Client: Which surface of the target does the binder cover? The target is a Secretion system C-terminal sorting domain-containing protein from a Poribacteria bacterium, possibly just one domain of it, and the binder is a nanobody.

Target sequence: MGLFYERLLAQTQLLANYPNPFNSETWIPFKLAQDSIVTARIYDVTGKQIRIIELGHIAAGNYVESSKAIYWDGRTQDGEQVSSGTYFYQIEAGDYTETRKMVILK

Starting nanobody: QVQLVESGGGLVQAGGSLRLSCAASGRTSSDATMGWFRQAPGKEREIVGAILPRFDFEYYADSVRGRVTISRDYAQNTVYLQMNSLKPEDTAVYYCAALEDLRNLLYTAPENYDYWGQGTQVTVSS

Backbone model:
């Protein structure tokens, strides 16, 4: 128990989305070291925020499998499908923040 | 403290090519976003392109897409802007700039950059 607990308390980490590139949908996996309010934000190549995904307060754990990872359907906040190209996704979990790049190929 | 010095500007005929250099001195992050901007007389400073090494990503404004390339020499701490097929409307003072905050994705807006060079004049004659 102690060894597993210590390993589960590693650091919070934003992981690479899958699939990438993607056509219509992708999953954004992450690991959460402590209970946090978690928000994901998606930006286009000009730095404009096009989507926010608020998970609220969630427990520490691994959010890697498709049933637990953050889901994005390739749509803006207004429901419009985005075009092919490069996008950035950013996670905010307490004072942790990290940004990664993803690619849409339709 | 970071200092940026542009060079390579000058007079060139339309259709010609020019390579601008931006030498950085002082401590800059190897992941810092580097932008190239230009300002023509009577106009606001506008982005030409940016290199975002953290994301292995380059951005180019529509007005120059296909005609310019940004590259970086980490050993020389220098960023280049290769400009081809130059047009008279490319005449401007060209500036390089550094954006140190990697979380700031507003790299097309000049007001978000932390350090600026003094600029180099590019003049494209017809």
């Amino acid at each position: 128990m102690g060894l597993f607990y210590e390993r589960l308390l590693a650091q919070t980490q934003l992981l690479a989305n899958y699939p990438n590139p993607f056509n219509s949908e992708t999953w954004i996996p992450f690991k959460l070291a402590q209970d946090s309010i978690v928000t994901a934000r998606i930006y286009d190549v000009t730095g404009k925020q096009i989507r926010i995904i608020e998970l609220g307060h969630i427990a520490a754990g691994n959010y890697v499998e498709s049933s637990k990872a953050i889901y994005w359907d390739g749509r803006t906040q207004d429901g419009e499908q985005v075009s092919s190209g490069t996008y950035f996704y950013q996670i905010e979990a307490g004072d942790y923040t990290e940004t990664r790049k993803m690619v849409i190929l339709k | 403290q970071v200092q940026l010095v542009e060079s390579g500007g000058g007079l060139v005929q339309a259709g010609g090519s020019l390579r601008l250099s931006c030498a950085a001195s002082g401590r800059t992050s190897s992941d810092a976003t580097m932008g190239w901007f230009r300002q023509a007389p009577g106009k606001e400073r506008e982005i030409v392109g940016a290199i975002l090494p953290r994301f292995d990503f380059e951005y180019y404004a529509d007005s120059v897409r296909g005609r310019v390339t940004i590259s970086r020499d980490y050993a020389q701490n220098t960023v280049y802007l290769q400009m081809n097929s130059l047009k008279p409307e490319d005449t401007a003072v060209y500036y390089c700039a550094a954006l140190e905050d990697l979380r700031n994705l507003l790299y097309t807006a000049p007001e978000n950059y932390d350090y600026w060079g003094q600029g180099t004049q590019v003049t494209v004659s017809s």

Consultant: It covers a face of strands, including target Y43, T86, F88 and T97 to K101, and the adjoining loop around V45. Every structure and binding verdict here comes from computation, not experiment. Numbering runs sequentially along each chain, without an antibody scheme.

In the binder's CDR2, R54 forms a salt bridge with target E98, F55 lies against F88, T99 and K101, and F57 against V45, T86 and F88. The backbones of F55 and D56 hydrogen-bond to K101. In CDR3, R103 rests on target T97, L105 on Y43 and F88, and Y107 hydrogen-bonds to the V45 backbone. Mutations are always in the binder, and each variant is compared with the incumbent, the best design so far.

Client: Does F55->T/Y59->W make the binder stick better?

Consultant: No, predicted binding is worse, and the variant has no reliable placement. Threonine removes the ring covering target F88, while tryptophan enlarges a CDR2 residue that only grazes target V45. Either could be responsible.

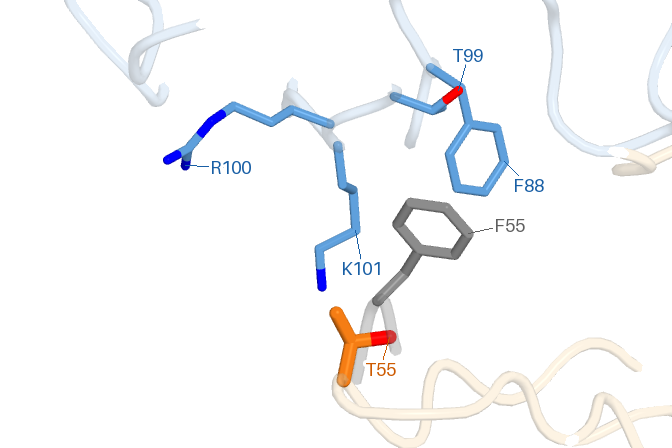
F55->T laid onto the earlier design's pose near target F88, T99 and K101, with the old side chain gray, the new one orange and target residues blue. Dashes in these pictures mark polar contacts in a single prediction; only those that persist from model to model count as bonds in the text.

Client: Does F55->L/D56->G/Y107->D leave binding intact?

Consultant: No, it impairs predicted binding, and no dependable pose emerges. Leucine stays hydrophobic, but glycine may loosen the backbone that bonds to target K101, and aspartate may be too short to reach V45 as tyrosine does.

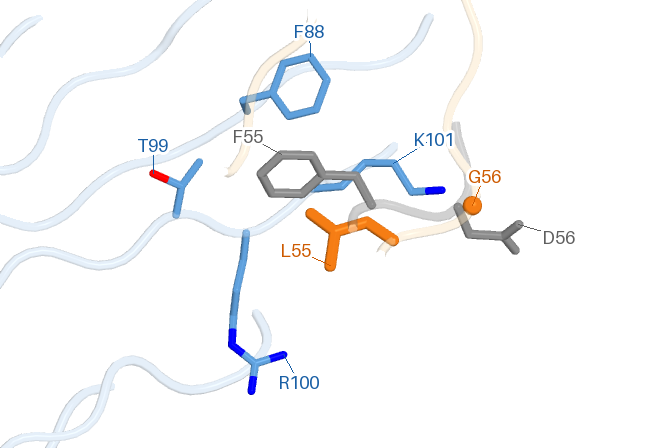
F55->L/D56->G laid onto the earlier pose, beside target F88, T99 and K101.

Client: With F55->Y/Y59->R, is binding tightened or loosened?

Consultant: Loosened, by the look of the prediction, which leaves the pose uncertain. Tyrosine adds a hydroxyl near target F88, and arginine brings charge near the nonpolar V45. Their effects cannot be separated.

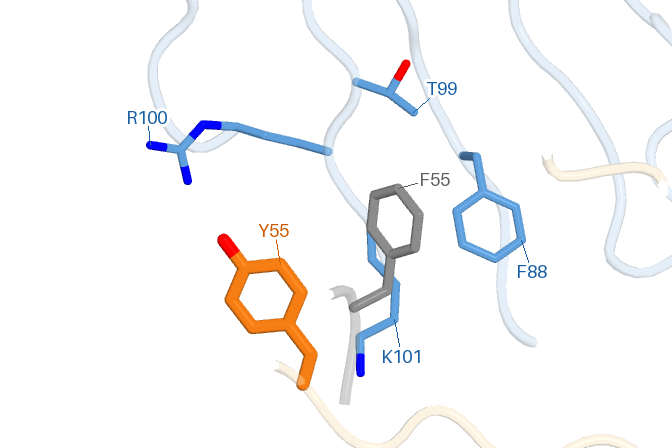
F55->Y overlaid on the earlier pose, with target F88, T99 and K101.

Client: Does R54->V/F55->Y/L106->W improve the hold?

Consultant: No, the modelled hold is weaker, without a trustworthy pose. Valine cannot form the salt bridge to target E98, and tryptophan adds bulk where L106 just brushes target G47. Tyrosine at 55 again has company, so its own effect is unknown.

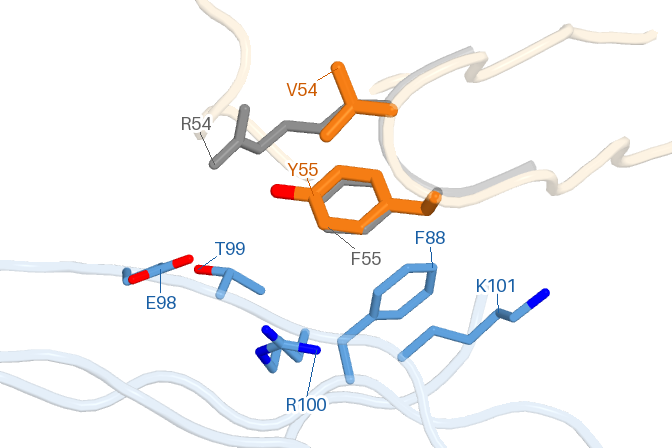
R54->V/F55->Y near target F88, E98, T99 and K101.

Client: Does binding survive D56->E/R103->Q/Y107->N?

Consultant: It is predicted to suffer, and the binder finds no convincing position. D56 bonds through its backbone, so a longer acid offers no obvious gain. The shorter glutamine and asparagine may fall short of target T97 and V45.

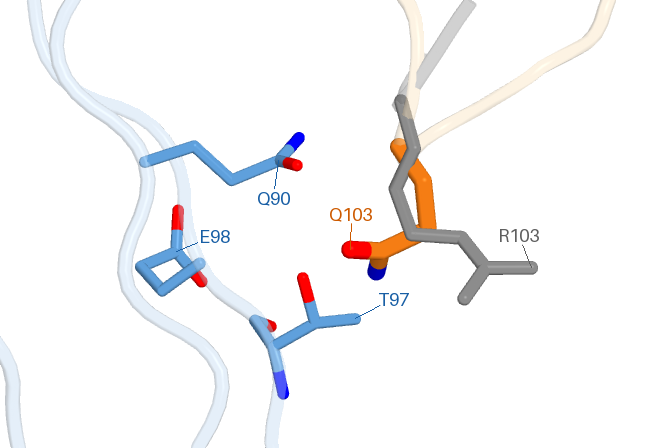
R103->Q laid onto the earlier pose, near target Q90, T97 and E98.

Client: Is binding tighter or looser with L52->I/F57->E/Y107->L?

Consultant: Looser, as computed, with the pose unresolved. L52 has no lasting target contact, and leucine at 107 cannot make tyrosine's hydrogen bond. I suspect glutamate most, since it puts a charge where F57 covers target V45, T86 and F88, but it is not isolated.

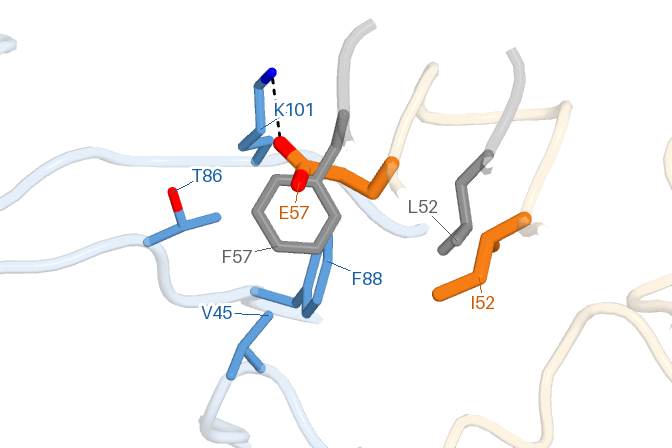
L52->I/F57->E with target V45, T86, F88 and K101.

Client: Does L105->K make it stick better?

Consultant: No, predicted binding worsens, and this mutation alone leaves the placement unreliable. L105 lies against the rings of target Y43 and F88. Burying lysine's charge there is probably costly, which suggests a need for a nonpolar side chain.

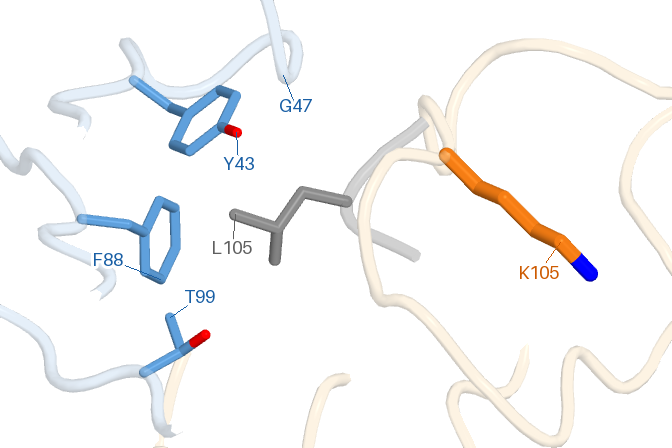
L105->K superimposed on the earlier pose, among target Y43, G47, F88 and T99.

Client: Does F55->I/T108->V leave binding intact?

Consultant: Yes, and it improves the predicted binding, so this becomes the incumbent. I55 keeps contact with target F88 and T99, though it lets go of K101. In CDR3, V108 settles against target T46, which threonine only skims; a methyl replacing a hydroxyl plausibly favors that contact.

Elsewhere, the R103 backbone gains a hydrogen bond to target Q90, L105 reaches T99, and Y107 leans on T46. CDR3 appears better seated, though neither mutation can take the credit alone.

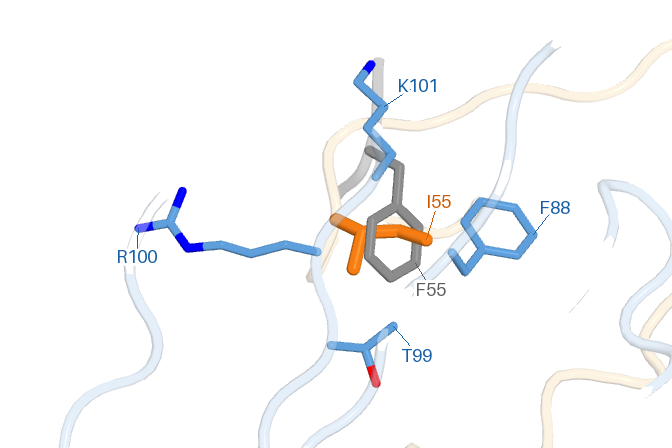
F55->I beside target F88, T99, R100 and K101.

Client: With I55->V, is binding tightened or loosened?

Consultant: Loosened greatly in the prediction, with no credible pose. Valine is one carbon smaller and might cover target F88 and T99 less well in this particular design, but the contacts do not explain so large a drop.

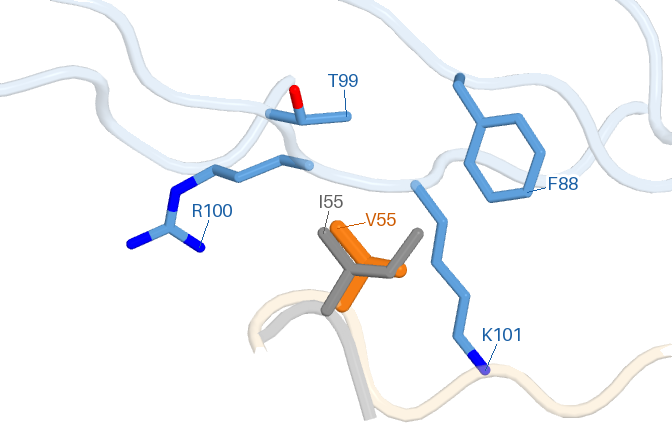
I55->V near target F88, T99, R100 and K101.

Client: Does I55->F/D101->N/L106->I strengthen binding?

Consultant: No, computed binding is weaker and the placement doubtful. Phenylalanine restores the starting residue, and the binder's D101 has no persistent target contact. Isoleucine branches near the backbone where L106 now rests on target G47, which could disturb the fit, but the cause stays open.

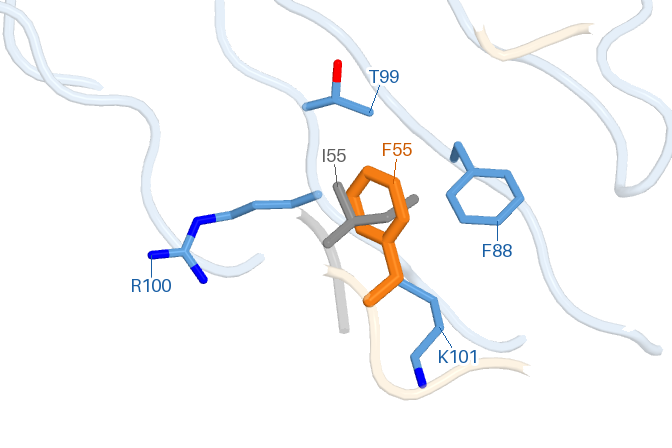
I55->F with target F88, T99, R100 and K101.

Client: Is binding preserved with R54->K/L105->Q/L106->Q?

Consultant: No, it is predicted to be far worse, and no pose is dependable. Lysine keeps the charge facing target E98, but the glutamines make polar both the contact with Y43, F88 and T99 and the one with G47. That fits the earlier reading of position 105, without proving it.

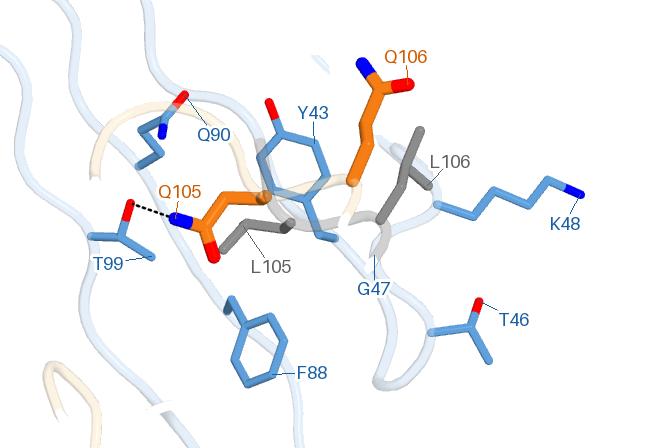
L105->Q/L106->Q near target Y43, G47, F88 and T99.

Client: Does R54->G/V108->M tighten or loosen it?

Consultant: The prediction loosens it sharply and offers no firm placement. Glycine removes the bridge to target E98 and makes CDR2 more flexible, while methionine may be too long for valine's spot against target T46. Either might account for it.

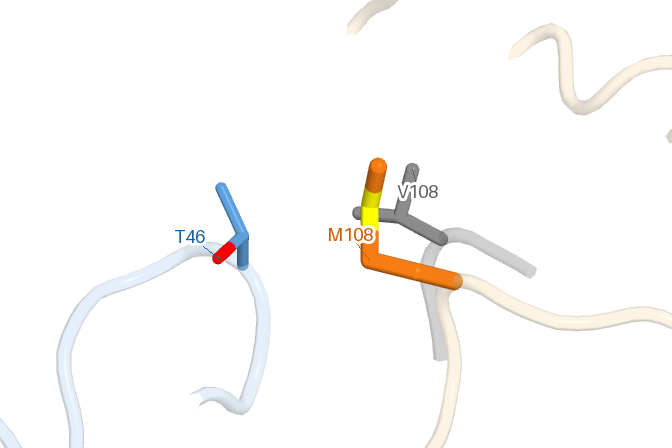
V108->M beside target T46.

Client: Does I55->F/L102->G/Y107->V make it stick better?

Consultant: No, predicted binding stays roughly where it is, and the incumbent stands. F55 covers target F88 and T99 and regains its backbone bond to K101, while the binder's Y59 comes to rest on V45.

CDR3 gives ground. G102 drops leucine's faint contact with target Q90 and T99, and V107 no longer holds V45 or T46. R103 also loses Q90 and T97, and L105 loses T99. Gains in CDR2 may offset these losses, so Y107 is not indispensable.

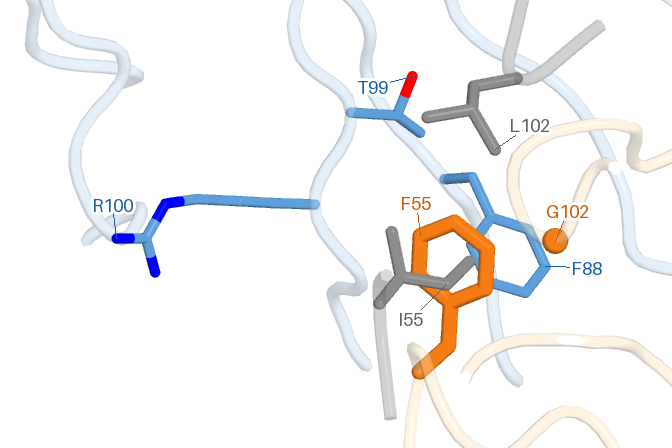
I55->F/L102->G near target F88, T99 and R100.

Client: Does R54->Q/I55->V/L106->Y leave binding intact?

Consultant: Yes, and predicted binding improves, making this the incumbent. Q54 gives up the salt bridge to target E98 and only brushes T99. V55 contacts F88, T99 and now R100. Y106 lies along target G47 and K48 and forms a backbone-to-backbone hydrogen bond with G47, which Y107 now touches too. Glycine's exposed backbone may suit a flat ring.

Valine at 55 fares badly as a lone mutation, so its effect evidently depends on the accompanying ones. The salt bridge is dispensable here.

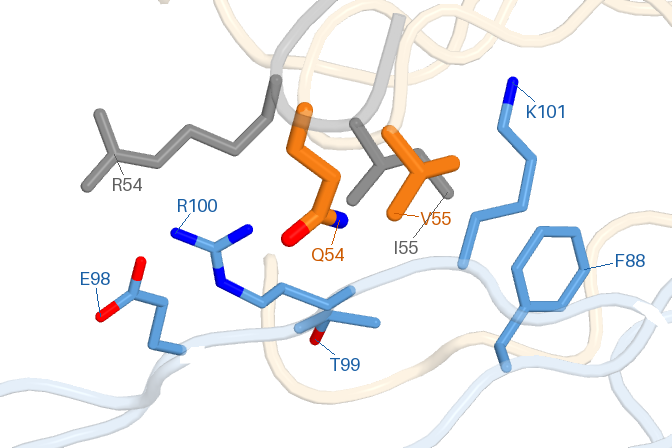
R54->Q/I55->V with target F88, E98, T99 and R100.

Client: With D56->N/Y59->K/Y106->R, is binding tightened or loosened?

Consultant: Much looser, going by the prediction, which cannot settle on a pose. Each mutation shifts the charge in the positive direction, with D56 beside target K101 and Y106 beside target K48. Repulsion is plausible, as is the loss of the ring over G47.

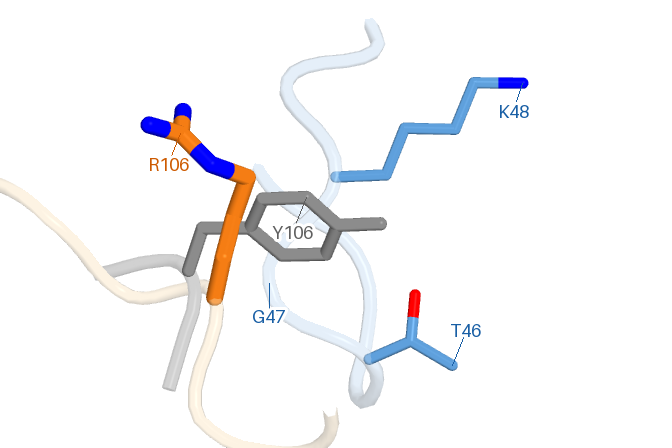
Y106->R near target T46, G47 and K48.

Client: Does R103->N improve binding?

Consultant: No, modelled binding is far worse. Asparagine keeps the backbone bond to target Q90 and the contact with T97, but loses the hydrogen bond that arginine makes to the D95 backbone in the incumbent. Reach probably matters, and perhaps positive charge too, with the target's acidic E92 and D95 nearby.

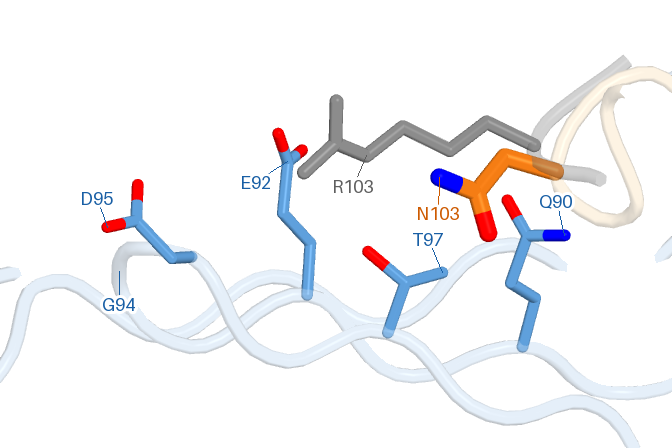
R103->N among target Q90, E92, D95 and T97.

Client: Does binding hold up under Y106->E?

Consultant: No, it is expected to weaken. Glutamate only skims target G47, and both the backbone bond and the K48 contact disappear. An opposite charge near that lysine is apparently no substitute for a broad ring, which may also position the backbone for bonding.

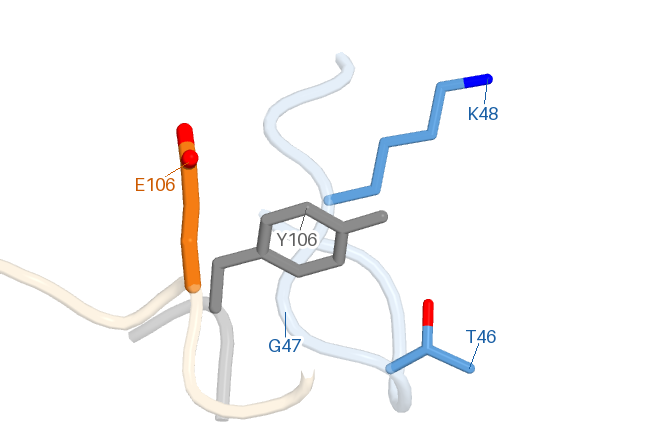
Y106->E beside target T46, G47 and K48.

Client: Is it tighter or looser with Y107->H?

Consultant: Seemingly neither, in the prediction, so the incumbent keeps tyrosine. Histidine retains the hydrogen bond to the target's V45 backbone and bonds to the T46 backbone through both side chain and main chain. It still rests on T46 but no longer on V45 or G47. Added polar bonding may balance the smaller ring.

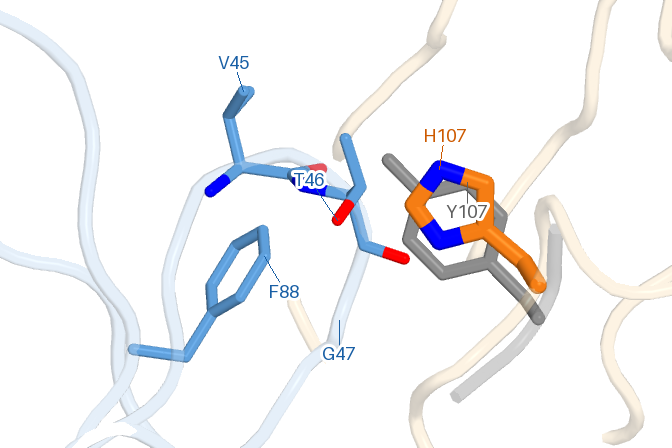
Y107->H near target V45, T46, G47 and F88.

Client: Does L105->M make the binder stick better?

Consultant: Yes, it improves predicted binding and becomes the incumbent. In the preceding design, leucine touches target Y43, G47 and T99. Methionine keeps Y43 and T99 and trades G47 for F88. Its flexible, uncharged chain probably fits against the aromatic rings better, without the polarity of lysine or glutamine.

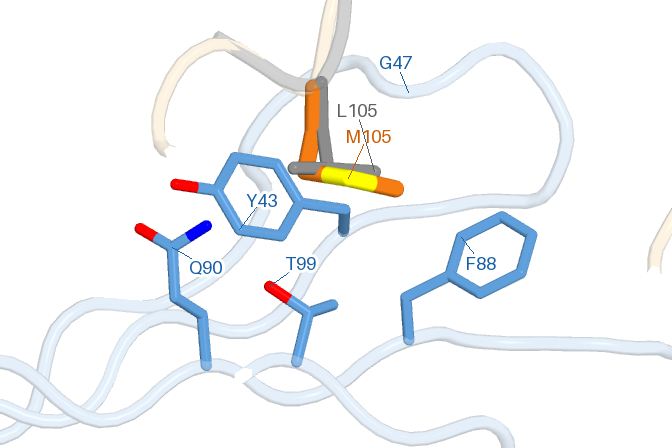
L105->M among target Y43, G47, F88 and T99.

Client: Which design comes out best overall?

Consultant: That one, which carries R54->Q/F55->V/L105->M/L106->Y/T108->V relative to the start. Its predicted binding is far better than the starting design's, and its interface is modelled with confidence.

Final nanobody: QVQLVESGGGLVQAGGSLRLSCAASGRTSSDATMGWFRQAPGKEREIVGAILPQVDFEYYADSVRGRVTISRDYAQNTVYLQMNSLKPEDTAVYYCAALEDLRNMYYVAPENYDYWGQGTQVTVSS

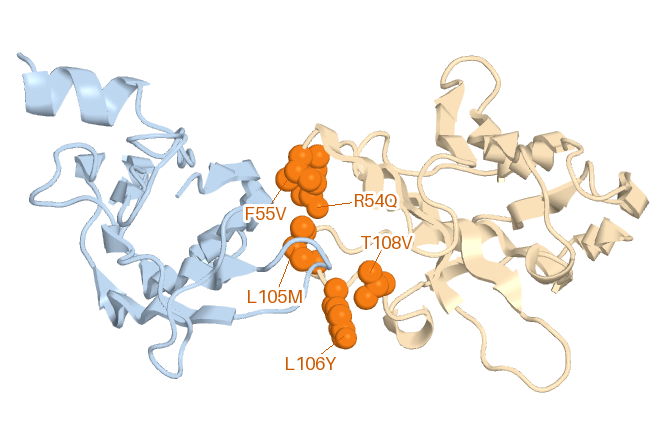
The whole final complex, with the target pale blue, the binder pale orange and side chains that differ from the start as orange spheres.

Client: So what does this target want from a binder?

Consultant: The predictions favor nonpolar cover around target F88, supplied by binder V55, F57 and M105. Methionine beats leucine at 105, while the best size at 55 depends on the rest of the design. Along the target's V45 to K48 loop, they favor tyrosine at 106, a hydrogen-bonding ring such as tyrosine or histidine at 107, and valine at 108, although that mutation is never isolated.

At the edges, they favor keeping the long arginine at 103, by target Q90 and T97, and the D56 backbone bond to target K101. A salt bridge to E98 is optional. The clearest things to avoid are lysine at 105, glutamate at 106 and asparagine at 103. Variants that put charge at 57 or add positive charge near the target's lysines also fare worse in the predictions, though only in combination with other mutations.